# Mutating a nanobody against a putative bacterial nucleotidyltransferase

The target is a predicted bacterial nucleotidyltransferase, possibly a single domain of it.

Target: MVNDNNTLTENITRVIHAHAQVDAIYLYGSRAKQTAHAHSDWDIAVVFSHFEPDVKARLLRPQMLEAALERELKLYNQITVIDLEAAPVLLQYSILMSAVKWFDRNVPHVRRVEQSILSKWEKDYERYCL

Starting nanobody: QVQLVESGGGLVQPGGSLRLSCAASGFTLRFYAVAWFRQAPGKEREGVSWLKAGPDKGTYVDSVKDRFTISRHNANNTVYLQMNMLKPEDTAIYYCAALRGIFPGRGEEDYDYWGQGTQVTVSS

Backbone model:
């Protein structure tokens, strides 16, 4: 498995682990769908390992990861990091529907997050599409 | 009543093709990860192909890569396995399995629902 995306995936994952404790990392958006252009963003979602009770700090965590990734990989204005658990419900669906899972610590927390999103998706689908 | 039913197996010559179907009733397969497993005589059951819930091109065990294609058809609540360039070593009972989740599990113990299987025999 040897293309430029695999090497960059390893570097992105390494930088994230150096700056945060995460239980899962997902690539989503155009690069996950294989419809990306050379200048397309890297759309990354994470499940943080611990709840941050301070609202201000919690909201800044994804931005801090973005800054670290852009700085270390020289991908300025090309990285988006989202806290999956904090995202609006429709964005949660969109993220997971297109996602490629890059890292999974295989703990119950990840399963609970994914199952919660799936359950909301199924309920909304039954309500509005059926 | 929740059920998965495989069909489309049979006897085929080496180099031939078959399309297996996995039809779900009693639940909406759209919200399930799906996998195909197979068990050859005297061997352990092995994973063949995996498909996440939602849009997905699927993943495959190396021995069938570029020969088999998994696809999801939500309108008829069915998943297919297109098998091309069949070889005698593909002879097995093929099982469809479903897991309530977006991402498939790799092992058979991860799956909630199973079909009864369909025989594929590749014989000269």

Numbering is sequential along each chain, with no antibody scheme applied. All structures and outcomes here are computed, not measured.

The nanobody sits against a largely helical surface. Its CDR1 loop lies along the target's helix spanning E114 to Y125, its CDR2 meets the target's L96 and M97, and its CDR3 reaches across both regions. Each mutant is compared with the parent, meaning the best design so far.

## R30I and L99E

In CDR1, R30 lies against the target's Y125 and hydrogen-bonds to it. L99, in CDR3, has no lasting target contact. Together the mutations are predicted to be neutral. I30 rests on the target's W121 while E99 stays clear, so a nonpolar contact may offset the lost bond.

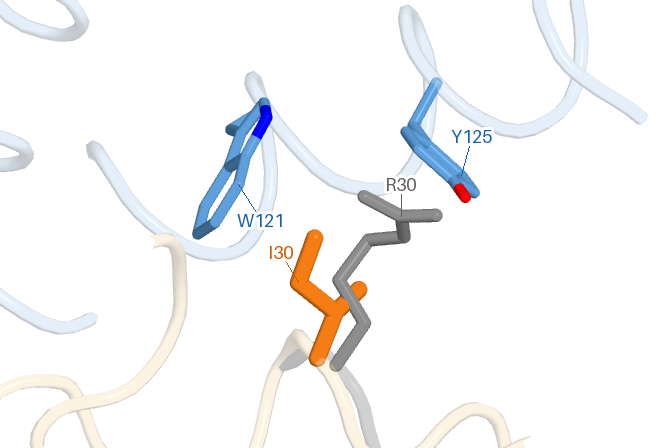
R30I beside W121 and Y125, with the old side chain gray, the new one orange and target residues blue. Dashes in these pictures mark polar contacts in a single prediction; the text follows the consensus of the predictions, so the two can differ.

## K52Y and R100N

K52, in CDR2, hydrogen-bonds to the target's backbone at L96 and M97. R100, in CDR3, forms a salt bridge with the target's E122, leans on L118 and bonds through its backbone to Q115. The result is a large predicted loss, with no reliable placement. Both positive charges disappear, and their effects cannot be separated.

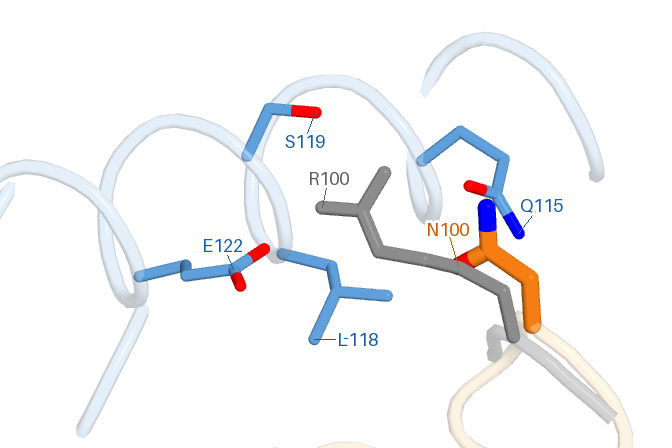
R100N laid onto the parent's pose, near Q115, L118, S119 and E122.

## K52Q

Only K52, with its bonds to the target's backbone, changes here. This is predicted to weaken binding greatly, leaving the pose uncertain. Glutamine can donate hydrogen bonds, but probably lacks the reach and charge that suit lysine to backbone carbonyls.

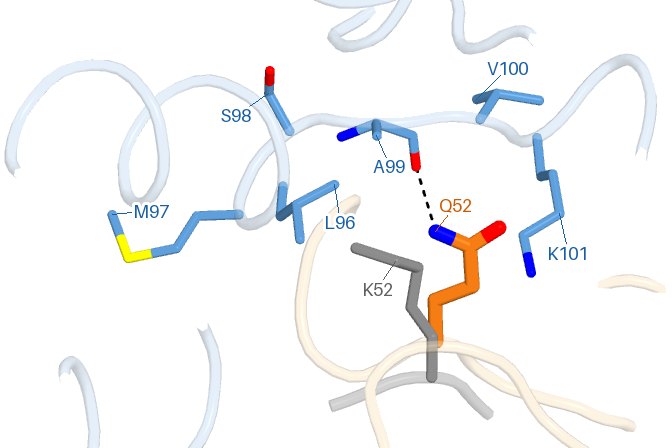
K52Q with the target's stretch from L96 to K101.

## F31N and G101P

F31, in CDR1, nestles among the target's L118, W121, E122 and Y125, while the binder's G101 grazes Q115 and L118. The pair is expected to hurt badly, and no dependable pose emerges. Asparagine gives up a broad nonpolar face and proline restricts the CDR3 backbone; either could be responsible.

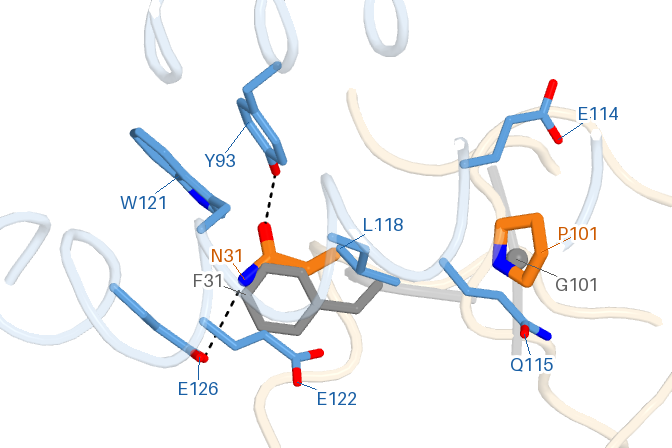
F31N and G101P near the target's Q115, L118, W121 and E122.

## P55V and G107S

P55, in CDR2, rests against the target's M97; G107, in CDR3, makes no persistent contact. The mutant brings a predicted gain and becomes the parent. V55 only brushes M97 and S107 stays off the target, so the contacts do not explain the improvement.

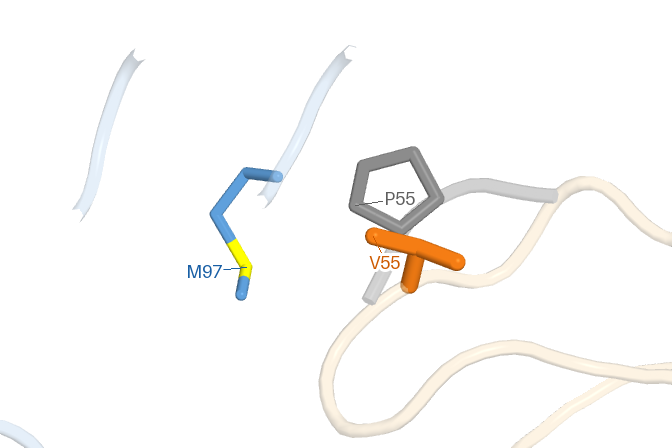
P55V beside the target's M97.

## F31Y and G54E

F31 now touches the target's W121, E122 and Y125, and G54, in CDR2, skims W121. These mutations are predicted to be strongly deleterious, with no trustworthy pose. The added hydroxyl or the new charged side chain may fit poorly around W121.

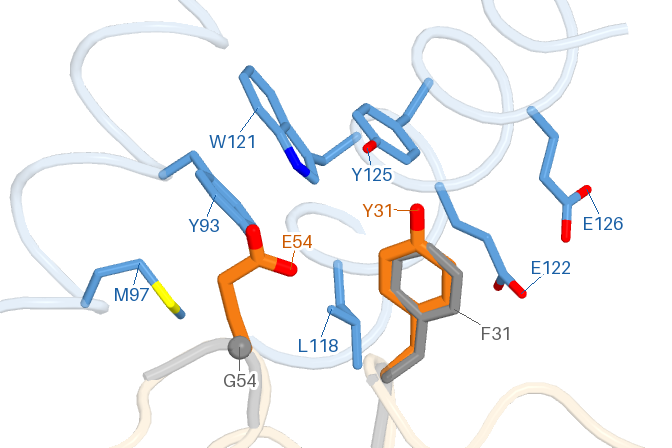
F31Y and G54E with target residues including M97, W121, E122 and Y125.

## F103Y

F103, in CDR3, sits in a pocket lined by the target's Y26, L96, A99, K101 and E114. Adding one hydroxyl produces a large predicted loss, and the nanobody cannot be placed reliably. The pocket probably offers that group too little room or no suitable partner.

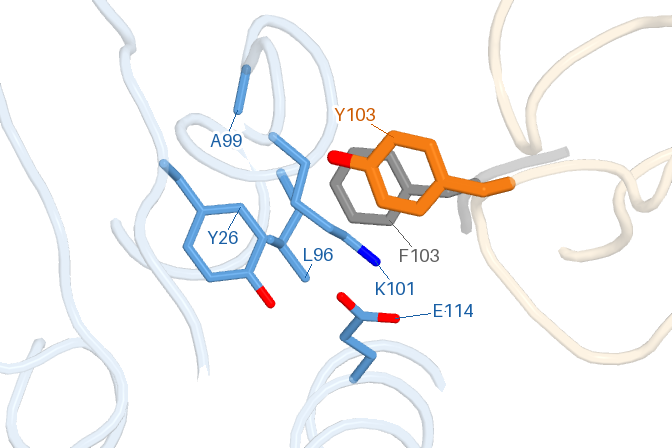
F103Y among the target's Y26, L96, A99, K101 and E114.

## G54V

G54 makes only glancing contact with the target's W121. Valine here is expected to hurt. It does press against W121, and the binder's I102 gains contact with the target's E114, but R30 loses its bond to Y125. As with glutamate, a side chain here may disturb the loop's fit.

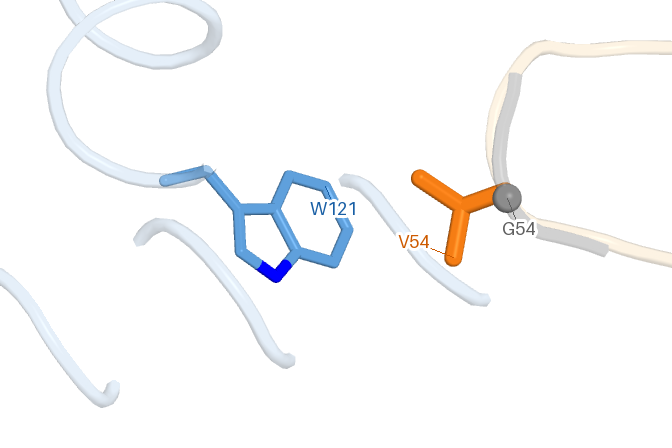
G54V beside the target's W121.

## I102F

I102, in CDR3, contacts the target's L96 and L118. Phenylalanine is predicted to strengthen binding and is carried forward. The ring keeps those contacts and adds M97, I117 and W121, apparently filling a hydrophobic hollow between the helices. That seems to outweigh the loss of K52's bonds to the target's backbone at M97 and A99.

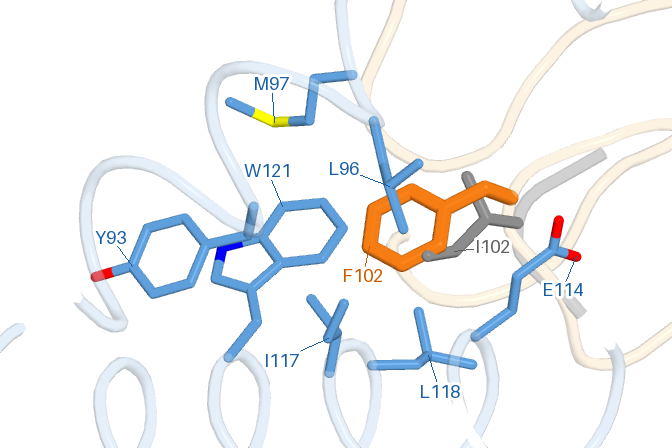
I102F amid target residues including L96, M97, I117, L118 and W121.

## V55P and K57S

V55 lightly touches the target's M97, and K57, also in CDR2, has no regular partner. The predicted effect is negligible, so the parent stays. The restored proline sits more fully against M97, to no evident benefit, and S57 remains unengaged.

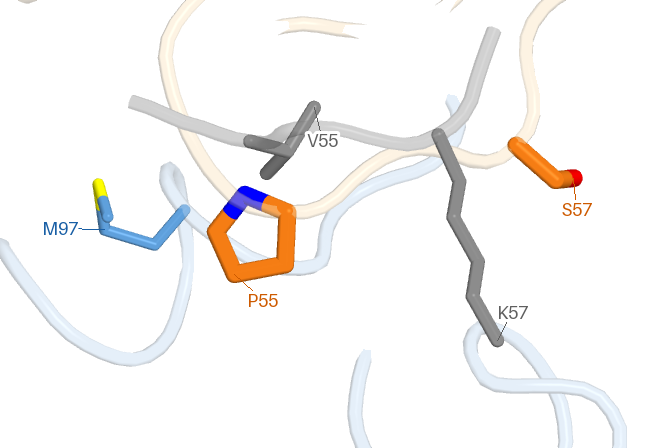
V55P and K57S, with the target's M97.

## R100Y and F103L

R100 engages the target's Q115, L118, S119 and E122, while F103 occupies the pocket beside Y26. Replacing both is expected to hurt severely, and the pose becomes unreliable. The missing salt bridge, an underfilled pocket or both could account for it.

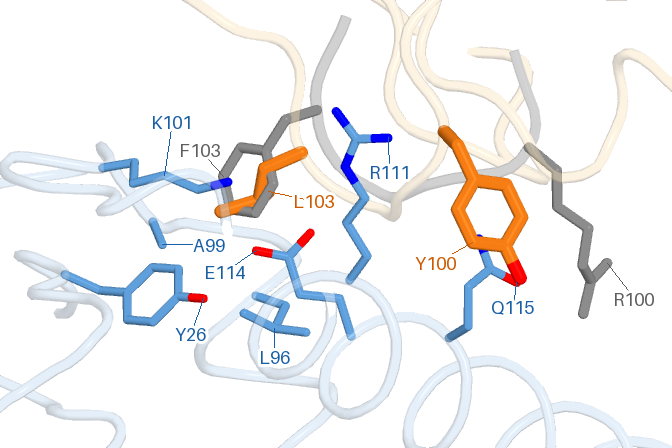
R100Y and F103L near the target's Y26, L96, E114 and Q115.

## A53W and F102Y

A53, in CDR2, just reaches the target's W121, and F102 fills the neighboring hollow. A large predicted loss follows, without a credible pose. Tryptophan may crowd the interface, or tyrosine may bury its hydroxyl among nonpolar groups.

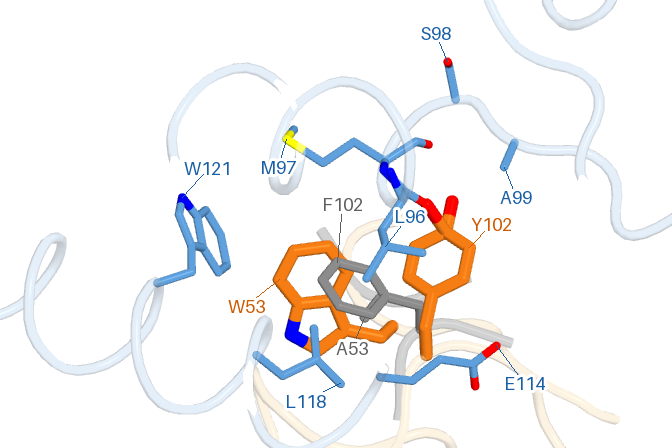
A53W and F102Y near the target's L96, M97, L118 and W121.

## K57S

K57 has no consistent target contact in this parent. Serine alone is predicted to be neutral and is not kept. It makes no contact either, which suggests that the accompanying V55P also did little earlier.

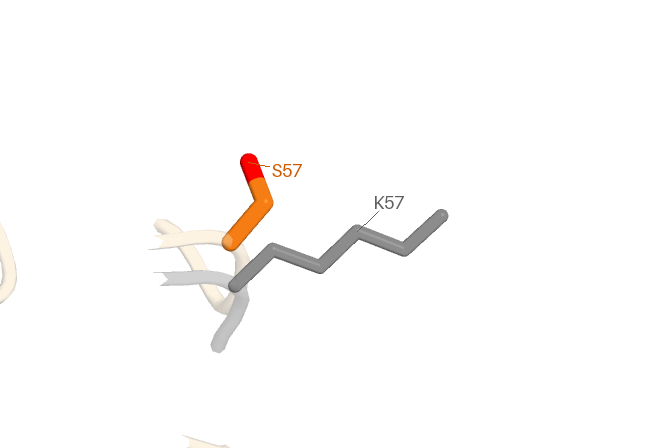
K57S, with no target residue close enough to be drawn.

## K52F and F103L

K52 retains its bond to the target's L96 backbone, and F103 holds its pocket. This combination is predicted to weaken binding drastically, leaving no convincing placement. Phenylalanine cannot donate lysine's bond and leucine is smaller than the ring it replaces, though neither mutation is tested alone.

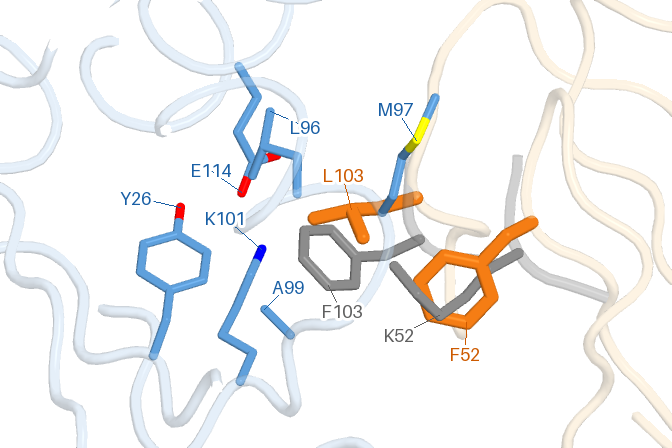
K52F and F103L near the target's Y26, L96, M97 and K101.

## R30I and V55P

R30 contacts the target's W121 and Y125, hydrogen-bonding to the latter, while V55 brushes M97. The mutations are predicted to be beneficial, making this the parent. I30 lies against both aromatic rings and P55 grazes M97. Elsewhere, the binder's K57 bonds to the target's K33 backbone, and F102 reaches Y93. Both mutations appeared earlier in neutral pairs, so the gain may depend on their combination or the surrounding sequence.

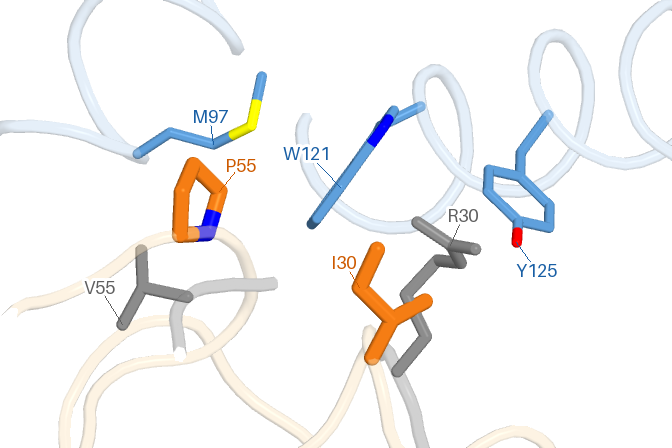
R30I and V55P with the target's M97, W121 and Y125.

## The best design

This last mutant is the best overall, with a large predicted gain over the start and a confidently modelled interface. It carries R30I, I102F and G107S, with position 55 back at proline.

Final nanobody: QVQLVESGGGLVQPGGSLRLSCAASGFTLIFYAVAWFRQAPGKEREGVSWLKAGPDKGTYVDSVKDRFTISRHNANNTVYLQMNMLKPEDTAIYYCAALRGFFPGRSEEDYDYWGQGTQVTVSS

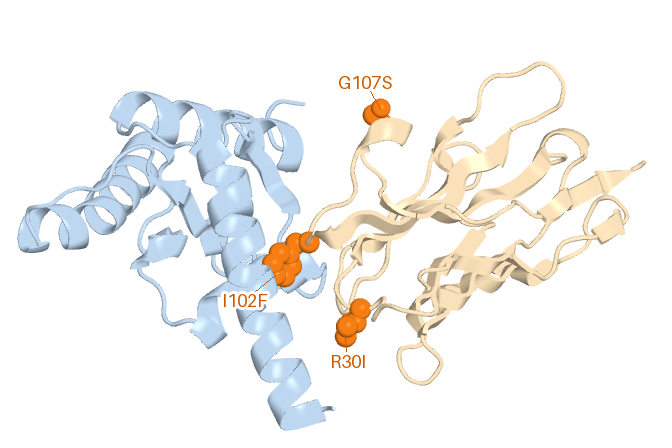
The final complex, with the target pale blue, the binder pale orange and side chains that differ from the start as orange spheres.

## What this target wants

The predictions favor phenylalanines at binder positions 102 and 103, one in the hydrophobic hollow and one in the pocket beside the target's Y26. They also favor lysine at 52 for bonding to the target's backbone. Single mutations support all three choices.

F31 against the target's W121 and Y125, and R100 paired with its E122, look worth keeping, although neither is changed alone. Isoleucine at binder position 30 suits the same aromatic patch, while 55 and 57 appear tolerant in the backgrounds tried.

The predictions argue against a hydroxyl at 103, replacing K52, or adding bulk at 54. Paired mutations also counsel caution with tyrosine at 31 or 102, leucine at 103, proline at 101 and tryptophan at 53.